Biochemist: The target is a DUF6455 domain-containing protein from Jannaschia, with this sequence: MTNRPHPLGDVRLHLNLMRDMAKATGTDTETAFSEGRLHHAEWADALTRCRNCRSAEACRHWLDEYEALPRVIPEACENHAFFTDIQAAQLTR

The starting design is an 86-residue minibinder: DNSPVSKDEARDWIMFIRGAVQHQFKNSSLEFDEDTKIVTVTVDGKTYTRNINELVNHGLEEDPDTGAIYALFKDADGNILRVRLA

Here is the predicted structure of the unmutated complex.
């Protein structure tokens, strides 16, 4: 019997999902980094949460749909709170 | 997947790796050459490199017990620098 953790999703795939989710929802992670509101540890934790998501294919399909306006962060996203917190800070600038 | 990184993907990866290097090593820096695609990490005056396309496709190591992810860079002698990403 192997002693392995639950398999997490592919790193490259999930980084791309996070970038595309931020773009689709109007979440400006780049500015959050540059202004010190987002650090490496929080980004790494968010990546691990995204890699734990069991619905990566559905997420990719949802992200690939054409939308003219920023979309609402999906409630099922493991990073819902993470993206919500960044968006809240954007409004208080 | 062996596809090369786009400009946008490379920018994301470089930001992520630079953050990891700075978090893990005090006397460190990271340089990325957009023409050659070479990422250069310097730690305490020692230089380690990796091509970004090779790194994202073949240069990541996962600890099977913990799930920790490391990016692997090599110096001229083949010594490995392991940078924990997550």
């Amino acid at each position: 019997m192997t002693n392995r953790p639950h398999p997490l999703g592919d790193v490259r795939l999930h980084l791309n999902l996070m970038r595309d989710m931020a773009k689709a929802t109007g979440t400006d992670t780049e500015t959050a980094f540059s202004e010190g509101r987002l650090h490496h540890a929080e980004w790494a934790d968010a990546l691990t949460r995204c890699r734990n998501c069991r619905s990566a294919e559905a997420c990719r399909h949802w992200l690939d749909e054409y939308e003219a306006l920023p979309r609402v962060i999906p409630e099922a996203c493991e990073n819902h709170a993470f993206f919500t917190d960044i968006q809240a800070a954007q409004l208080t600038r | 997947d062996n596809s090369p990184v786009s400009k946008d993907e490379a920018r994301d990866w470089i930001m992520f790796i630079r953050g990891a290097v700075q978090h893990q090593f005090k006397n460190s820096s990271l340089e990325f050459d957009e023409d050659t695609k070479i990422v250069t990490v310097t730690v305490d005056g020692k230089t380690y490199t990796r091509n970004i396309n090779e790194l994202v496709n073949h240069g990541l190591e996962e600890d099977p017990d913990t799930g920790a992810i490391y990016a692997l860079f090599k110096d001229a002698d083949g010594n490995i620098l392991r940078v924990r990403l997550a």

Where do they meet?

Structural biologist: The binder's first helix lies against a helical face of the target, where nonpolar residues such as Val11, Leu15, Phe33 and Trp43 sit among His40, Glu30, Lys23 and the arginines at 12, 19 and 51. Every structure and effect here is computed, and no binding has been measured.

Biochemist: Is complex formation favoured or disfavoured by Met15Tyr, in the binder's first helix?

Structural biologist: Disfavoured, the prediction says. Methionine rests against the target's Phe33, whereas tyrosine loses that contact and only grazes its Glu30. A rigid ring may be unable to settle where the flexible chain does. Met15 stays.

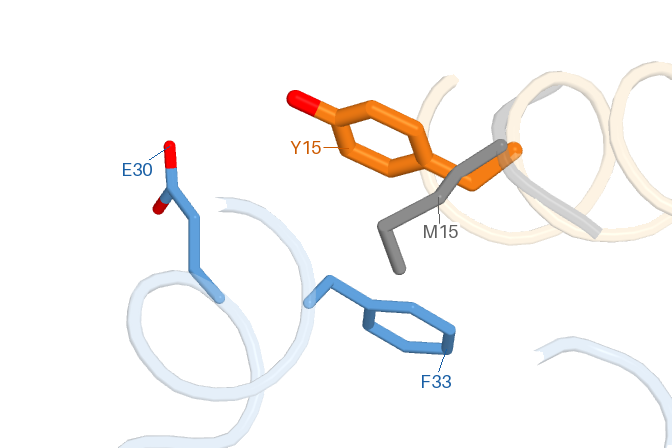
Met15Tyr, with the old side chain in gray, the new one in orange, and target Glu30 and Phe33 in blue. Only one of the repeated predictions is pictured each time, with dashes for its possible hydrogen bonds; only those that persist from model to model count as bonds in the text.

Biochemist: Does the Gly67Arg mutant, in strand 5, bind more tightly than the parent sequence?

Structural biologist: No, predicted binding is essentially unchanged. Glycine just brushes the target's Arg51. Arginine reaches target Leu8 but comes close to target Arg4, so repulsion may cancel the added packing. Gly67 is kept.

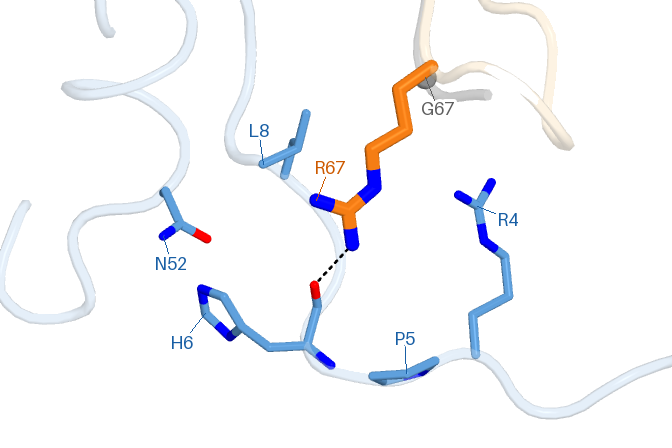
Gly67Arg, with target residues including Arg4 and Leu8.

Biochemist: Where does Leu85Val, in strand 6, land relative to the parent sequence?

Structural biologist: Below it in the predictions, so leucine remains. The backbone hydrogen bond to target His40 survives, and binder Asp1 even gains a salt bridge to target Arg12. The contacts don't explain the decline.

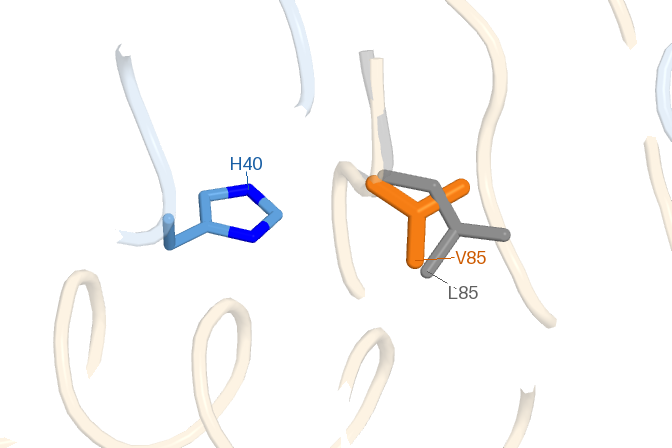
Leu85Val beside target His40.

Biochemist: Could Glu9Met, in the first helix, give the binder a tighter hold?

Structural biologist: No, the modelled hold is far looser. Glutamate lies against target Arg12, pairs with its charge and hydrogen-bonds to target Asn16. Methionine merely skims Asn16, and the binder's Ser3 and Pro4 lose their hydrogen bonds to Arg12 too. The carboxylate probably positions that arginine for the binder's loop. Glu9 stays.

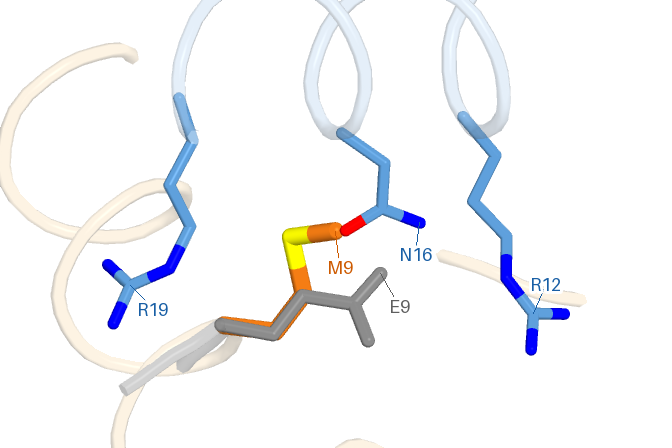
Glu9Met with target Arg12, Asn16 and Arg19.

Biochemist: Does His23Tyr, further along that helix, favour or disfavour the complex?

Structural biologist: Neither; computed formation is about the same. Both rings lean on target His40, and tyrosine also reaches target Ala41. Either ring seems to serve, and the histidine is retained.

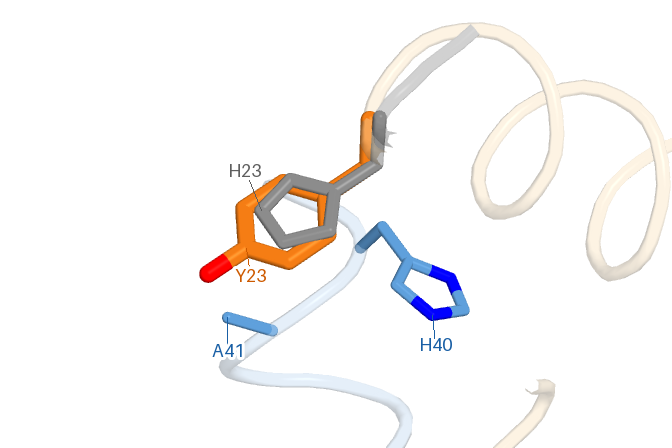
His23Tyr with target His40 and Ala41.

Biochemist: Does Asp12Thr, also in the first helix, bind more tightly than the parent sequence?

Structural biologist: Yes, it is predicted to bind more tightly. Aspartate lies against target Arg19 and forms a salt bridge with it. Threonine gives up the bridge but touches both Arg19 and target Leu15, so its methyl group may better suit this partly nonpolar spot. Meanwhile binder Met15 gains contact with target Glu30, while binder Trp13 and Phe16 lose target Val11 and Ala44, respectively. This mutant becomes the parent sequence.

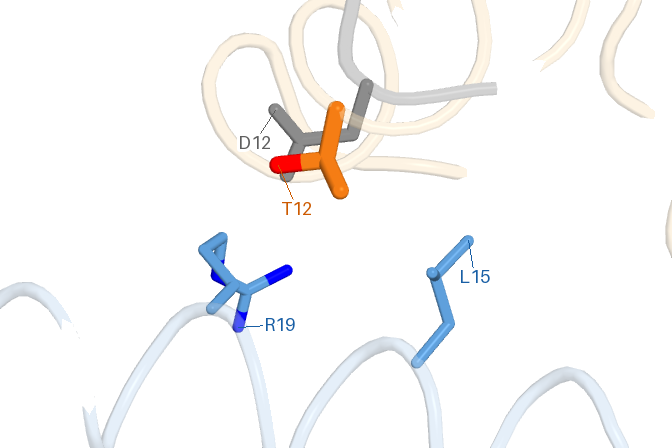
Asp12Thr with target Leu15 and Arg19.

Biochemist: Where does Ser3Lys, in the binder's opening loop, land against that new parent?

Structural biologist: On par, as modelled. Serine's side-chain hydrogen bond to target Arg12 disappears while the backbone one persists, suggesting that the hydroxyl matters little. The change is not carried forward.

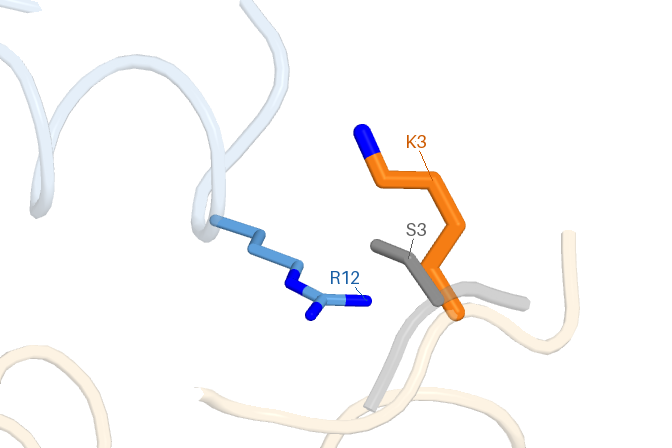
Ser3Lys beside target Arg12.

Biochemist: Could Ile69Asn, in strand 5, tighten the hold?

Structural biologist: No, a looser hold is expected. Isoleucine nestles against the target's Val11 and Arg51; asparagine keeps only Val11, and binder Ser3 loses its backbone bond to target Arg12. An amide is probably a poorer partner for valine and the hydrocarbon stem of arginine. Ile69 stays.

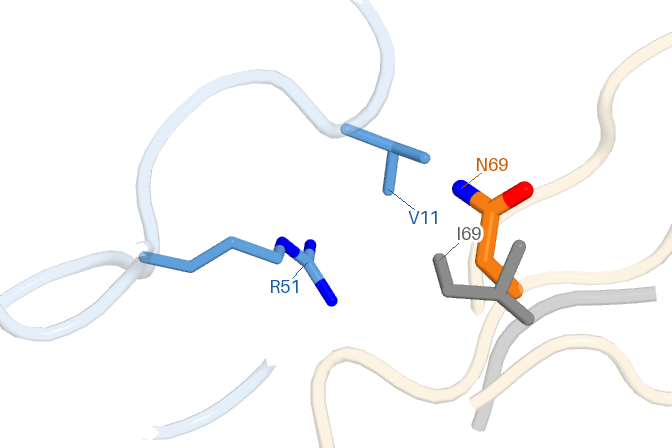
Ile69Asn with target Val11 and Arg51.

Biochemist: Is complex formation favoured or disfavoured by Phe16Arg, in the first helix?

Structural biologist: Strongly disfavoured in the prediction. Phenylalanine sits among the target's Leu15, His40 and Leu47, and arginine exchanges those partners for its Phe33 and Trp43. The likely cost is losing a well-fitted ring while putting a charge in largely hydrophobic surroundings. Phe16 is kept.

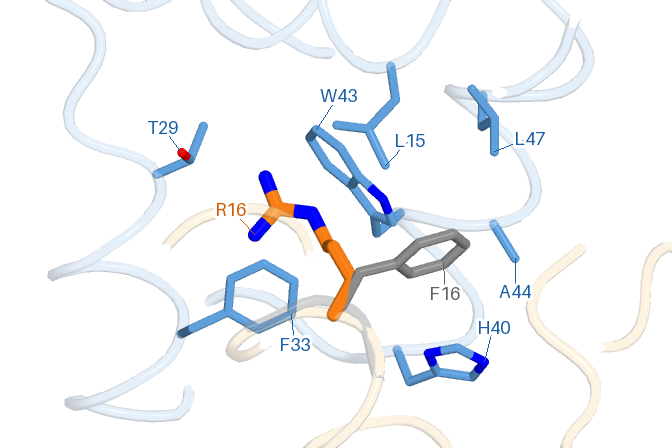
Phe16Arg with target residues including Leu15, Phe33, His40, Trp43 and Leu47.

Biochemist: Does Val56Gln, in the second helix, bind more tightly than the parent sequence?

Structural biologist: No, computed binding is much the same. Either residue contacts target Arg12. Binder Thr12 trades target Arg19 for a hydrogen bond to Glu30, binder Phe16 trades target Leu15 for Ala44, and binder Trp13 regains target Val11. Binder Asn57 loses its bond to Arg12. These shifts may balance out, and valine remains.

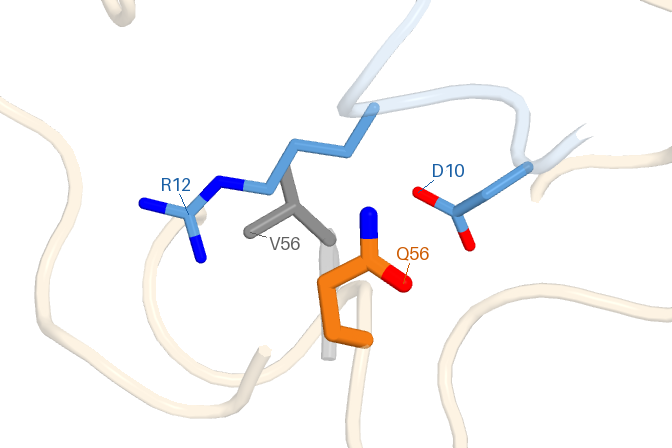
Val56Gln with target Asp10 and Arg12.

Biochemist: Where does Asp1Lys, at the binder's amino terminus, land?

Structural biologist: Level with the parent sequence, by prediction. Aspartate's salt bridge to target Arg12 goes, lysine finds no lasting partner, and binder Arg11 loses its bridge to target Glu30. Those pairs apparently contribute little, perhaps because water competes for them. Asp1 stays.

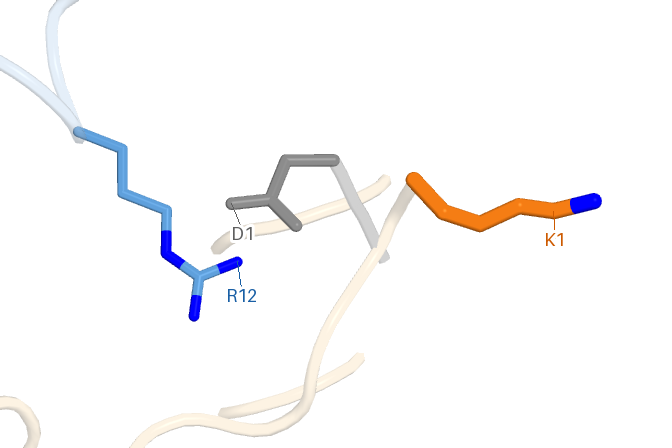
Asp1Lys with target Arg12.

Biochemist: Could Leu85Thr give a tighter hold?

Structural biologist: No, the predicted hold is looser, and the change is dropped. The backbone still bonds to target His40, and binder Trp13 gains target Val11, so the contacts offer no clear cause. Like valine, threonine is shorter than leucine and branches nearer the backbone, which might fit less well.

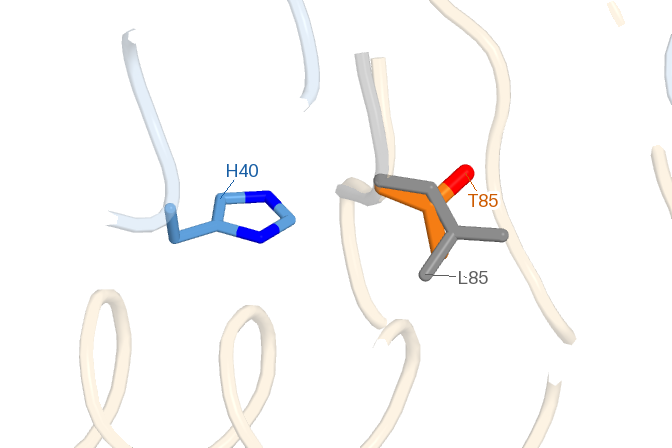
Leu85Thr beside target His40.

Biochemist: Does Pro4Trp, in the opening loop, favour or disfavour the complex?

Structural biologist: Neither, according to the model. Both residues hydrogen-bond to target Arg12 through the backbone, and the large indole adds no contact, which probably explains the indifference. Proline is retained.

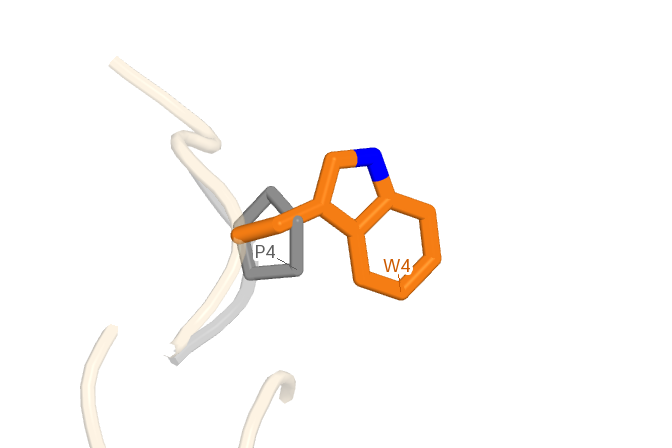
Pro4Trp, with no target residue near enough to be drawn.

Biochemist: Does Asn57Arg, in the second helix, bind more tightly than the parent sequence?

Structural biologist: Yes, tighter binding is predicted. Yet asparagine hydrogen-bonds to target Arg12, while arginine makes no persistent contact with the target, so the contacts don't account for the gain. Arg57 joins Thr12 in the parent sequence.

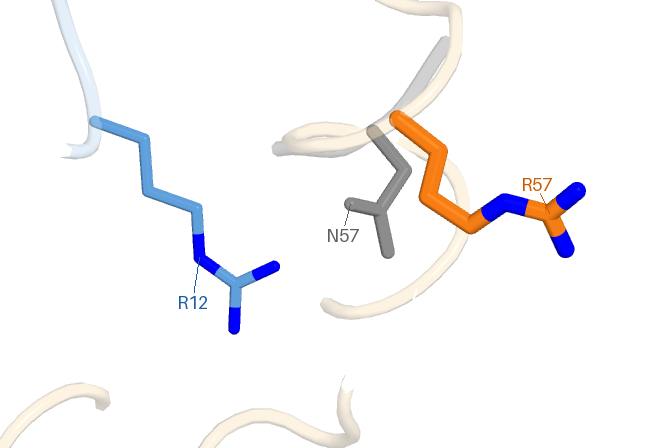
Asn57Arg with target Arg12.

Biochemist: Where does Leu85Arg land relative to this parent?

Structural biologist: Far below it in the predictions. The backbone bond to target His40 is lost with nothing stable in its place, and binder Phe16 parts from target Leu15. A long, charged chain may disturb the neighbouring hydrophobic patch. Leu85 stays.

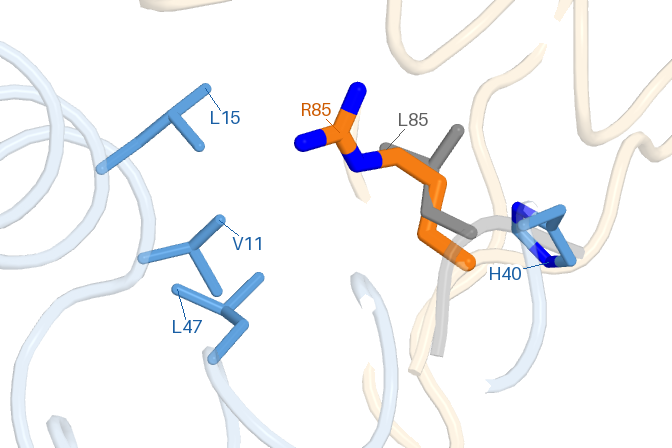
Leu85Arg with target Val11, Leu15, His40 and Leu47.

Biochemist: Could Asp8Met, early in the first helix, strengthen the hold?

Structural biologist: No, the modelled hold stays similar. A salt bridge to target Lys23 gives way to packing against that lysine and target Arg19. Their long hydrocarbon stems may let methionine make up for the lost charge pair. Asp8 is kept.

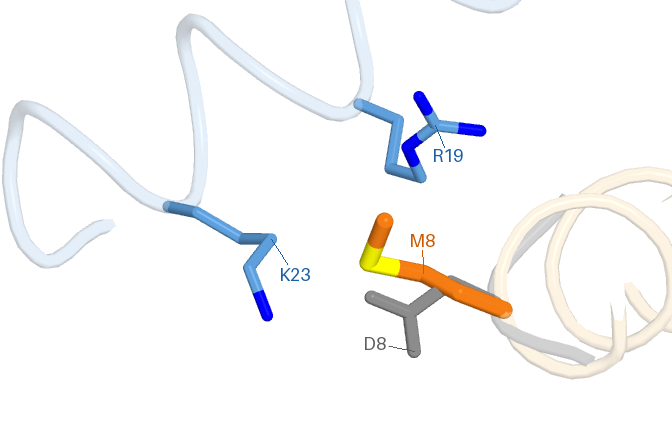
Asp8Met with target Arg19 and Lys23.

Biochemist: Is complex formation favoured or disfavoured by Gly19Met, in the same helix?

Structural biologist: Neither; predicted formation is essentially unaffected. Glycine hardly reaches target His40, whereas methionine meets the target's Phe33, Leu38, His40 and Trp43, and binder Arg18 gains contact with Phe33. However, binder Ala20 loses both its packing and its backbone bond to His40, which may offset the gains. Glycine stays.

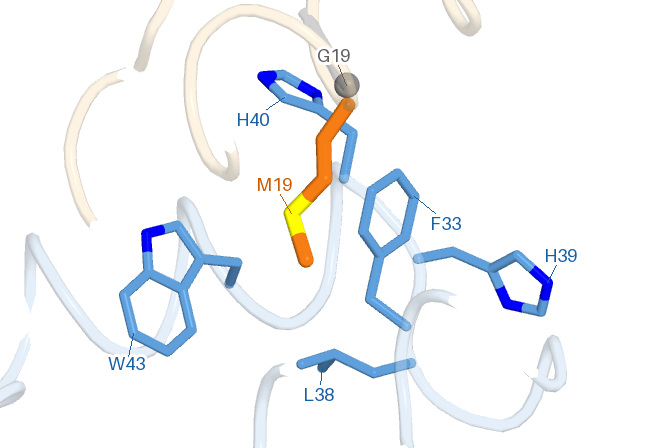
Gly19Met with target Phe33, Leu38, His39, His40 and Trp43.

Biochemist: Which design comes out best overall?

Structural biologist: The one carrying Asp12Thr and Asn57Arg. It is predicted to be far better than the start, and its interface is modelled with confidence. Its sequence is: DNSPVSKDEARTWIMFIRGAVQHQFKNSSLEFDEDTKIVTVTVDGKTYTRNINELVRHGLEEDPDTGAIYALFKDADGNILRVRLA

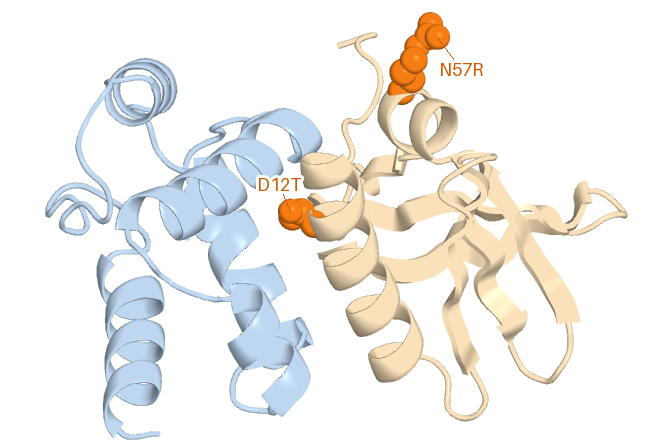
The final complex, with the target in pale blue, the binder in pale orange, and the binder's Thr12 and Arg57 side chains as orange spheres.

Biochemist: So what does this target want from a binder?

Structural biologist: The predictions favour a first helix with two anchors: glutamate at 9 for the target's Arg12 and Asn16, and phenylalanine at 16 for its Leu15, His40, Trp43 and Leu47. Around them, they prefer flexible methionine at 15 against target Phe33, nonpolar isoleucine at 69 against target Val11 and Arg51, and leucine at 85, whose backbone bonds to target His40. Threonine is preferred to aspartate at binder position 12, and arginine to asparagine at 57, the latter for no evident reason.

Biochemist: And what should a design avoid?

Structural biologist: The largest predicted penalties come from replacing the binder's Glu9 with methionine or putting arginine at 16 or 85. Tyrosine at 15, asparagine at 69, and valine or threonine at 85 are also disfavoured. The changes tried at binder positions 1, 3, 4, 8, 19, 23, 56 and 67 make little difference, even when they add contacts or remove salt bridges. The predictions favour preserving the glutamate anchor and keeping the nonpolar contacts nonpolar.